# Side-chain swaps in a nanobody against a fungal SHSP domain

The starting design is a nanobody that sits against the strands of an SHSP domain-containing protein from Agaricales, using its CDR2 and CDR3 loops and part of its framework. All structures and binding outcomes here are computed predictions, and none comes from an experiment.

Target sequence, possibly one domain of the protein: MNCRADPSLYTLMVAALPPSITSDMVTISANKGDRLRINAQAWGGENAAHYEWQVSFPPRDVDLSRVQARFENGGLTVRVPRFSRW

Starting binder sequence: QVQLQESGGGLVQPGGSLRLSCAASGFTFDKYDMSWVRQAPGEGREWVSDISAKSSIKFYADSVKGRFTIARDNVKNTLYLLMDSLKSDDTAVYYCARLKDDYDWAWGEYDHWGQGTQVTVSS

Backbone model:
Amino acid sequence: MNCRADPSLYTLMVAALPPSITSDMVTISANKGDRLRINAQAWGGENAAHYEWQVSFPPRDVDLSRVQARFENGGLTVRVPRFSRW
Amino acid sequence: QVQLQESGGGLVQPGGSLRLSCAASGFTFDKYDMSWVRQAPGEGREWVSDISAKSSIKFYADSVKGRFTIARDNVKNTLYLLMDSLKSDDTAVYYCARLKDDYDWAWGEYDHWGQGTQVTVSS
């Protein structure tokens, strides 16, 4: 997983997830301030594809209630807004 | 005119279940990411869950993950929140909210809110 930091935005990128994972198998969760979890779990029990990532951000740097994501062609992009900085 | 109307709240015992609905009208529902946000008495807003328009990716606050399920029906223009294993901490007014339309990416400002539906979990 790669991370790009811009002044207003973090972009998290996961490429090449297997075809057995579709967008409805992706779940993103967050605590109240600084930690984001990304889970991608294919159907099929313990032998099914399973990916999990956890990302921690600096305190009070991001609004985890405003995270957005797109999933296309095995690529997952997650955008995490930063609180305004000038 | 954009309208969001929540329903399905009520009084329930701990461990119980509820299904909240949000009927949407006045906009192209399937183009917008949608959110549930709650507010307990005397507290600020707390984000609960989002669902993306295009990819159906589901987002949960850790406090509700594994207990709540967000869903949408783009034919009926309805957003749902299925709430299981309810706890007293879940007592709040639950609001349906629309995320602002950024055509390539919806950036996290809520531009329309419903009136809210009360969920009360008490023994």

Numbering is sequential along each chain and follows no antibody scheme. Binder K58, Y60 and D62 pair their backbone with target I28 and A30, much as neighbouring strands do in a sheet. Beside them, binder I57 and F59 rest on a largely nonpolar patch that includes target V26, I28, V67 and A69. In CDR3, binder W105 lies against target Q68 and R79, and binder W107 against target L9, R79 and P81.

Each design makes one swap in the parent sequence, meaning the best binder so far, and is compared with it.

## D104->I

Binder D104, in CDR3, has no lasting contact with the target. Does swapping it for nonpolar isoleucine strengthen binding?

Result: No, predicted binding gets far weaker. The binder can no longer be placed reliably on the target. Direct contacts do not explain this, though the aspartate may help shape its loop.

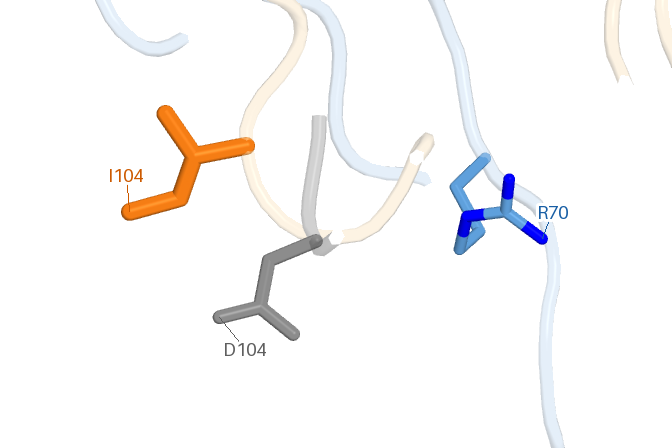
D104->I near target R70, with the old side chain gray, the new one orange and target residues blue. In every panel, a dashed line is a polar contact in that particular model; the discussion ignores those that don't recur across predictions.

## S56->G

Binder S56, in CDR2, only grazes target S23 and D24, which lie in a helix. Does binding rise when glycine removes the side chain?

Result: No, predicted binding stays about flat, and the serine is kept. Glycine grazes the same residues, suggesting that the serine hydroxyl adds little.

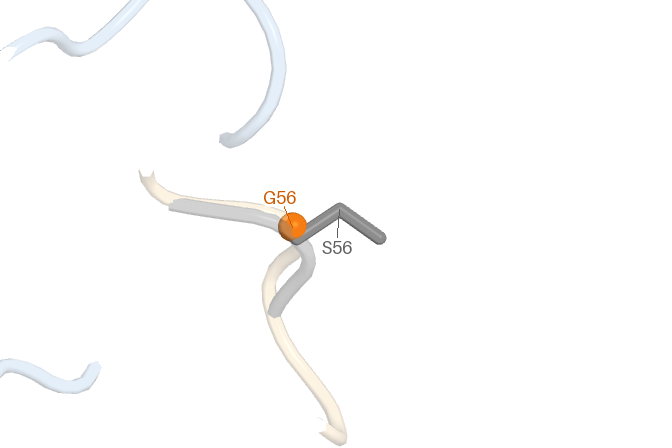
The binder's S56->G swap, with no target residue near enough to draw.

## D104->Q

Binder D104 makes no steady contact from its place in CDR3. Does glutamine, polar but longer and uncharged, damage the interface?

Result: Yes, predicted binding suffers badly, and no dependable pose emerges. Since neither isoleucine nor glutamine can stand in, the position may need aspartate's charge or its short polar shape.

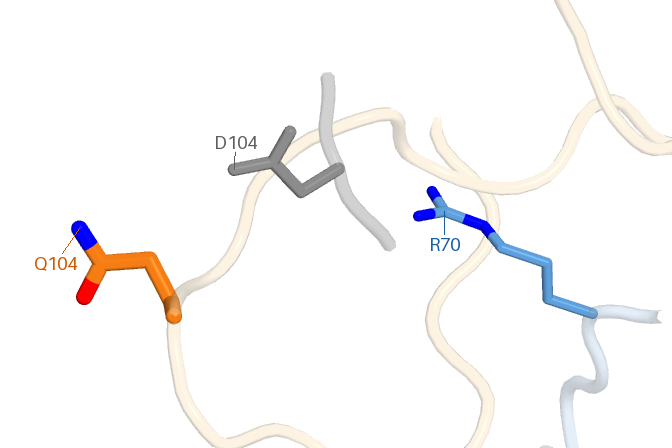
D104->Q overlaid on the parent's pose, with target R70.

## K31->D

Binder K31 sits in CDR1 without a steady partner on the target. Is binding impaired when aspartate reverses its charge?

Result: Not at all; predicted binding is enhanced, and K31->D enters the parent sequence. The aspartate has no steady partner either, so contacts leave the gain unexplained. A more negative binder might suit this arginine-rich target surface at a distance.

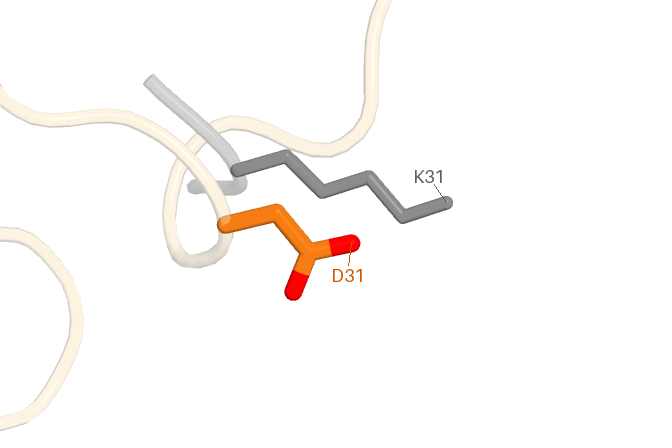
The binder's K31->D swap, with no target residue in drawing range.

## A106->P

Binder A106 lies between W105 and W107 in CDR3 and has no regular target contact. Does proline here strengthen binding?

Result: Yes, modelled binding is stronger, and A106->P is carried forward. Proline makes no lasting contact itself, but binder W105 now rests on target L9 and P81. Proline restricts backbone rotation, so it may hold the loop in a shape that fits the target.

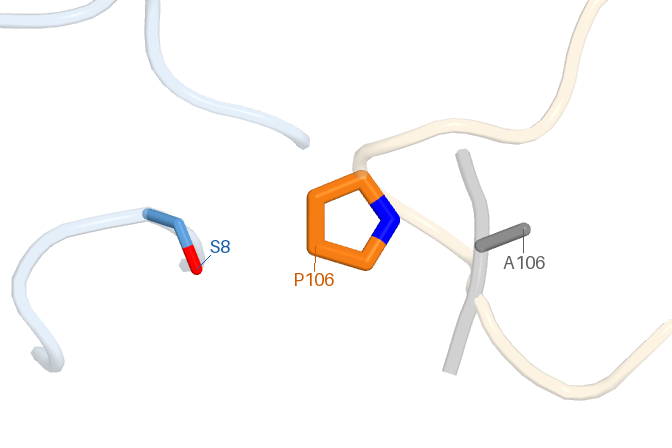
A106->P near target S8, with the old binder overlaid on the new pose.

## S55->R

Binder S55, in CDR2, hydrogen-bonds through its backbone to target S23. Does binding rise with a long, positive arginine in its place?

Result: No, predicted binding falls steeply. The bond to target S23 is gone, and the arginine merely brushes target D24. Binder D101 and Y103 pick up target R70, and Y103 also meets target R79, while binder W105 leaves target L9 and P81. The larger side chain probably cannot fit without disturbing how the binder sits.

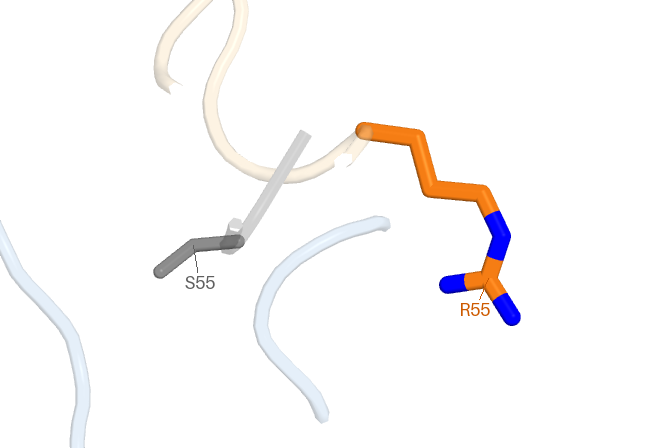
S55->R, with the old binder overlaid on the new pose.

## I57->Y

Binder I57, in CDR2, nestles among target S23, V26, I28, A69 and R70. Can you tell whether tyrosine here damages the interface?

Result: Yes, binding is expected to suffer greatly. The prediction finds no convincing placement for the binder. A space that suits isoleucine is probably too tight for a ring tipped with a polar hydroxyl.

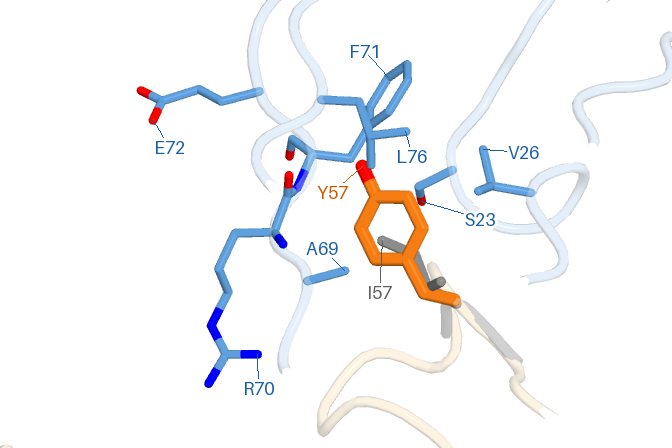
I57->Y overlaid on the parent's pose, with target residues including S23, V26, A69 and R70.

## F59->Q

Binder F59, in CDR2, covers target I28, V67, Q68 and A69. Is binding impaired by a swap to glutamine?

Result: Yes, predicted binding is severely impaired, and the pose becomes uncertain. A flexible polar amide is likely a poor replacement for a flat ring that shields nonpolar surface from water.

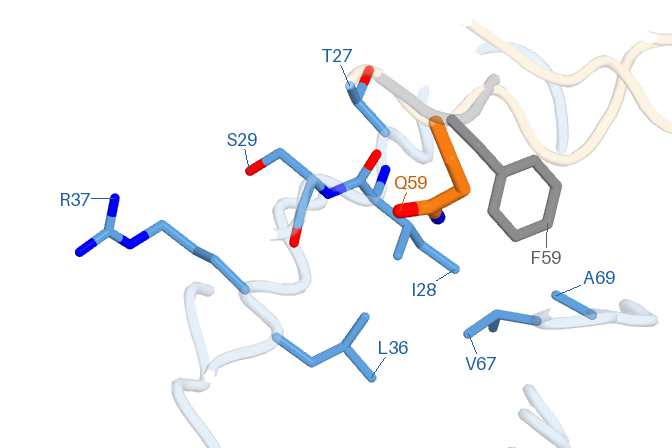
F59->Q overlaid on the parent's pose, with target residues including I28, V67 and A69.

## S56->D

Binder S56 lies at the edge of the interface, lightly touching target S23 and D24. Does a negative aspartate here strengthen binding?

Result: No, computed binding gets far weaker. The aspartate holds no steady contact and the binder shifts. Binder D62 loses its hydrogen bond to the backbone of target N31, and binder W105 comes off target L9 and P81. Because glycine is tolerated, repulsion from target D24 is a likelier cause than the loss of serine.

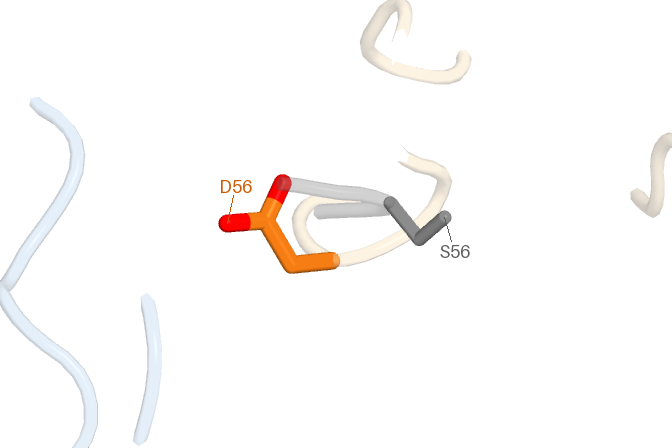
S56->D, with the old binder overlaid on the new pose.

## K58->V

Binder K58, in CDR2, hydrogen-bonds to the backbone of target D24 and pairs its own backbone with target V26 and I28. Does binding rise after a swap to valine?

Result: No, it falls sharply in the prediction, leaving no trustworthy pose. Valine can form backbone bonds too, so the cause may be the missing reach and amino group of lysine, or crowding from valine's branch.

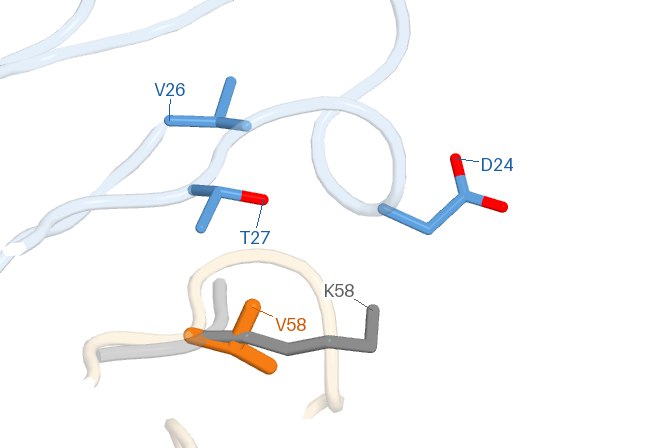
K58->V overlaid on the parent's pose, with target D24, V26 and T27.

## W105->H

Binder W105, in CDR3, leans on target L9 and P81. Does the smaller, more polar histidine damage the interface?

Result: No, predicted binding holds about level, and the parent sequence is unchanged. Histidine only skims target R79, but binder Y103 gains contact with target R70 and a backbone hydrogen bond to target R79, and binder W107 reaches target S8. These neighbours may make up for the lost packing.

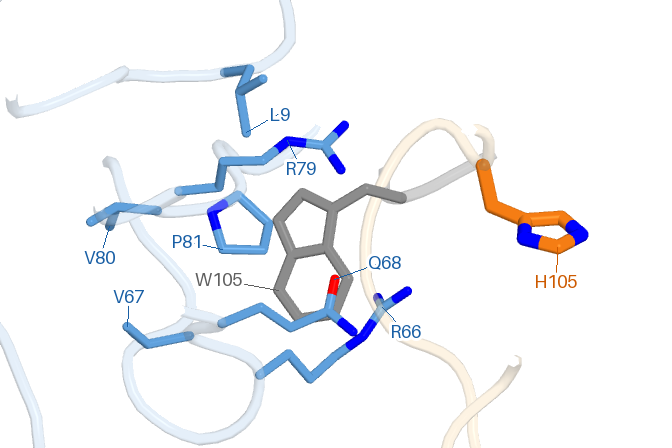
W105->H among target residues including L9, Q68, R79 and P81.

## S56->K

Binder S56 has only glancing contact with target S23 and D24. Is binding impaired by a positive lysine at this CDR2 position?

Result: Not at all; modelled binding is enhanced, and S56->K joins the parent sequence. Lysine touches the same residues just as lightly, while binder S55 gains a backbone-to-backbone hydrogen bond with target D24. Attraction to that aspartate would fit the whole series, in which glycine changes little, a negative charge hurts and a positive charge helps.

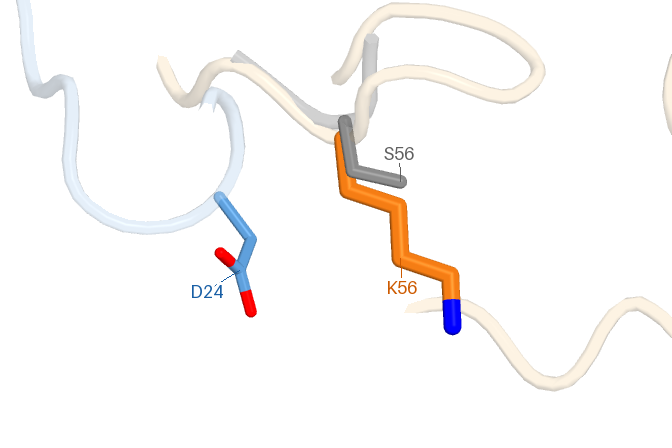
S56->K beside target D24.

## D33->W

Binder D33, in CDR1, forms a salt bridge with target R70. Does tryptophan in its place strengthen binding?

Result: No, predicted binding gets much weaker, with no well-defined placement on the target. Tryptophan removes the charge pairing and adds considerable bulk, and either could be responsible.

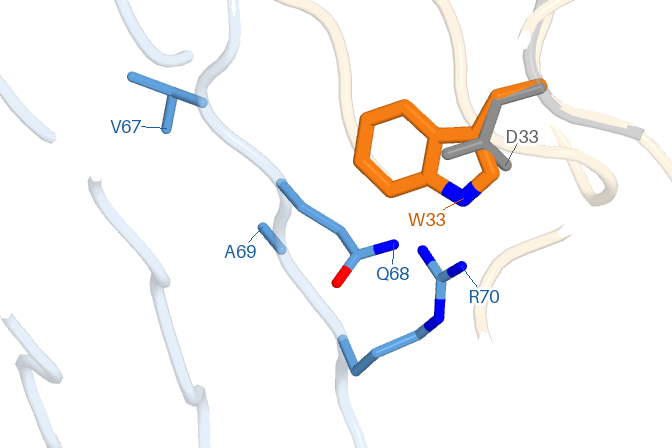
D33->W overlaid on the parent's pose, with target V67, Q68, A69 and R70.

## W105->F

In the current parent sequence, binder W105 rests on target P81. Does binding rise when phenylalanine takes this CDR3 position?

Result: No, computed binding stays roughly flat, so the tryptophan remains. Phenylalanine has no persistent target contact, while binder Y103 settles against target Q68. Together with the histidine design, this suggests that the large ring at 105 is dispensable.

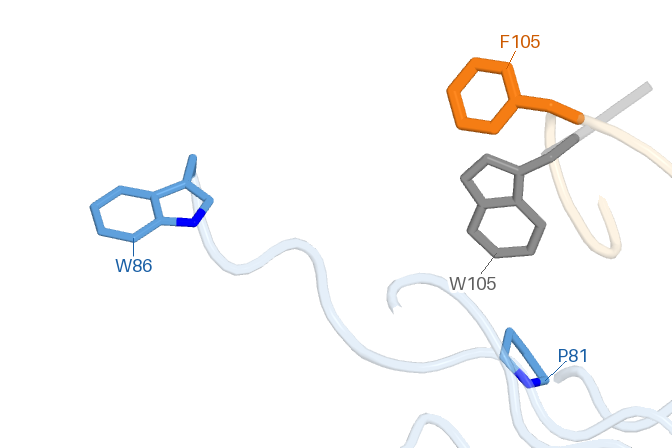
W105->F with target P81 and W86.

## I57->V

Binder I57 fits against target S23, V26, I28, A69 and R70. Would you expect valine, just one carbon smaller, to damage the interface?

Result: Yes, predicted binding suffers heavily. Valine keeps target S23, V26 and I28 but no longer reaches A69 or R70. Binder S55 also loses its backbone bond with target D24, although binder Y110 gains a hydrogen bond to the backbone of target S65. With tyrosine apparently too large and valine too small, this site seems to demand a close fit.

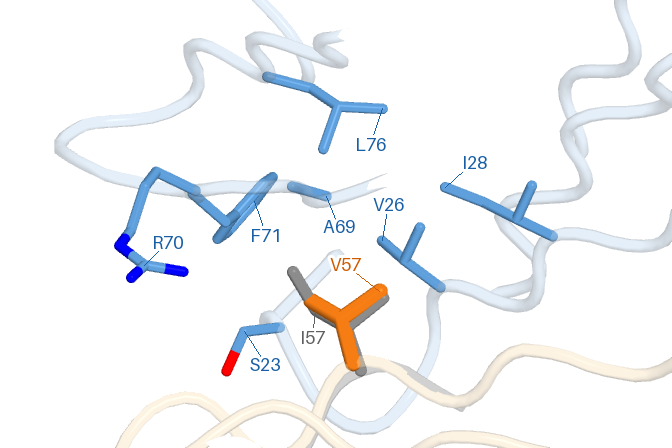
I57->V among target residues including V26, I28, A69 and R70.

## W107->D

Binder W107, in CDR3, spreads across target L9, Q68, R79 and P81. Is binding impaired by a swap to aspartate?

Result: Yes, modelled binding is greatly impaired. Aspartate finds no stable partner. A salt bridge appears between binder E109 and target R66, while that between binder E46 and target K32 disappears. The broad ring probably supplies packing that a small charged group cannot replace.

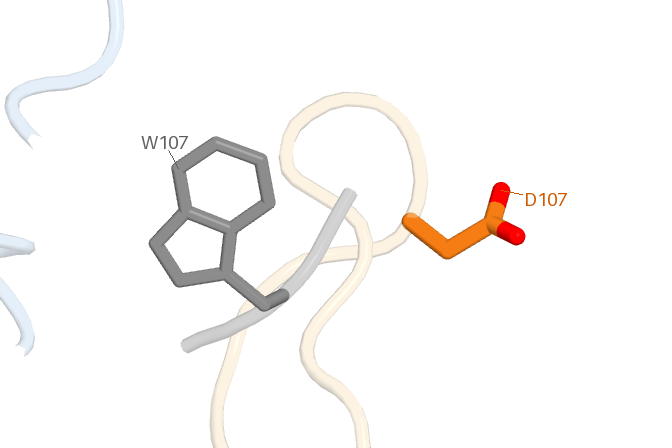
W107->D, with the old binder overlaid on the new pose.

## S55->L

The backbone of binder S55 now hydrogen-bonds to target S23 and to the backbone of target D24. Does nonpolar leucine here strengthen binding?

Result: No, binding is predicted to be far weaker, and the binder's position is left unresolved. Leucine and arginine differ in charge but are both larger than serine, which points to limited room in this part of CDR2.

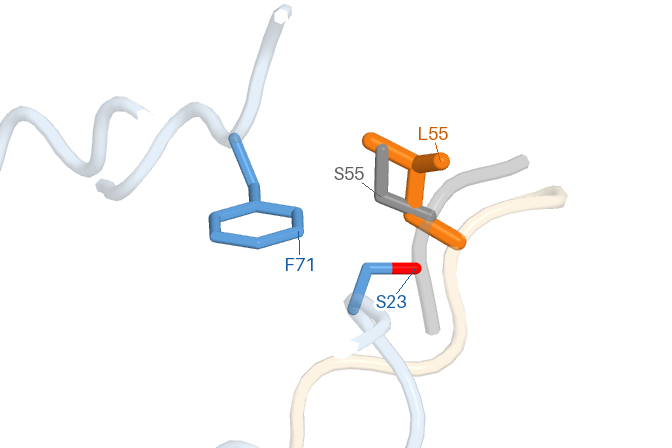
S55->L with target S23 and F71.

## S55->R beside K56

Binder S55 has lysine as its neighbour in this parent sequence, and its backbone bonds to target S23 and D24. Does binding rise with arginine in this setting?

Result: No, predicted binding again falls a long way. Arginine keeps the bond to target S23 and lies against it, but loses the bond to target D24 and comes close to the like charge of target R70. Binder Y103 and W107 gain contacts with target Q68 and R66 respectively, while binder E46 loses its salt bridge to target K32. Repulsion may add to the problem of size here.

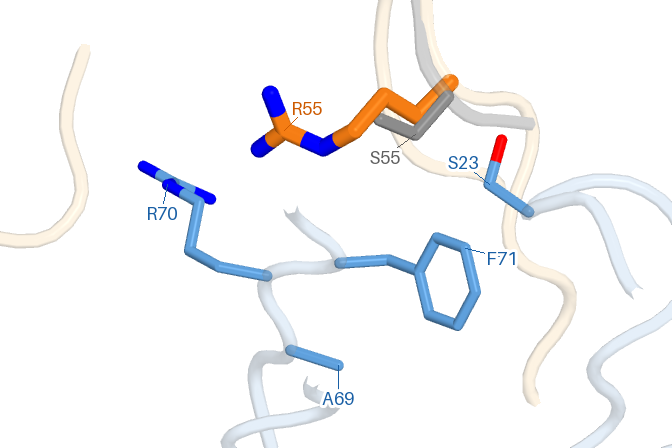
S55->R with target S23, A69, R70 and F71.

## What this target wants from a binder

The best design combines K31->D + A106->P + S56->K, and its predicted binding is far better than that of the start, with a confidently modelled interface.

Final binder sequence: QVQLQESGGGLVQPGGSLRLSCAASGFTFDDYDMSWVRQAPGEGREWVSDISAKSKIKFYADSVKGRFTIARDNVKNTLYLLMDSLKSDDTAVYYCARLKDDYDWPWGEYDHWGQGTQVTVSS

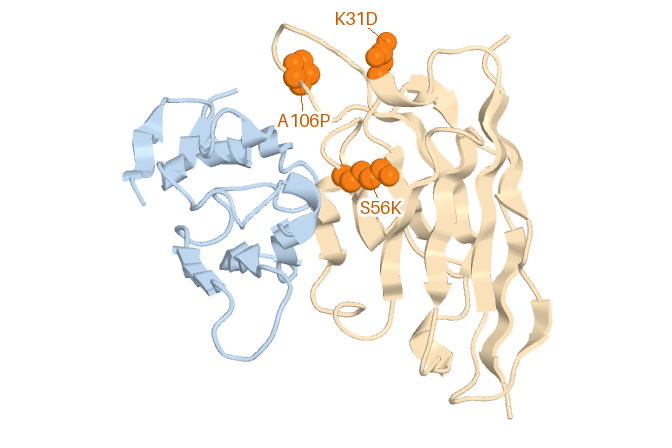
The whole final complex, with the target pale blue, the binder pale orange and the side chains from K31->D + A106->P + S56->K as orange spheres.

The predictions favor a binder whose backbone, at K58, Y60 and D62, pairs with target V26, I28 and A30. Along that stretch they favor a closely fitting isoleucine at binder position 57, a long, positive lysine at 58 and a nonpolar ring at 59. Binder W107 supplies a broad aromatic surface over target L9, Q68, R79 and P81, and binder D33 supplies a negative partner for target R70.

Around this core, the predictions prefer a small serine at binder position 55, a positive charge at 56 near target D24, proline at 106, and aspartate at both 31 and 104. Position 105 accepts smaller rings. All the retained swaps lie at positions with little or no direct contact, so their benefit probably comes through charge and loop shape.

The predictions argue against bulk at binder positions 33 and 55, a negative charge at 56, a change of size at 57, valine at 58, and polar replacements for the rings at 59 and 107. They also caution against treating a residue such as binder D104 as free to change simply because it has no steady contact with the target.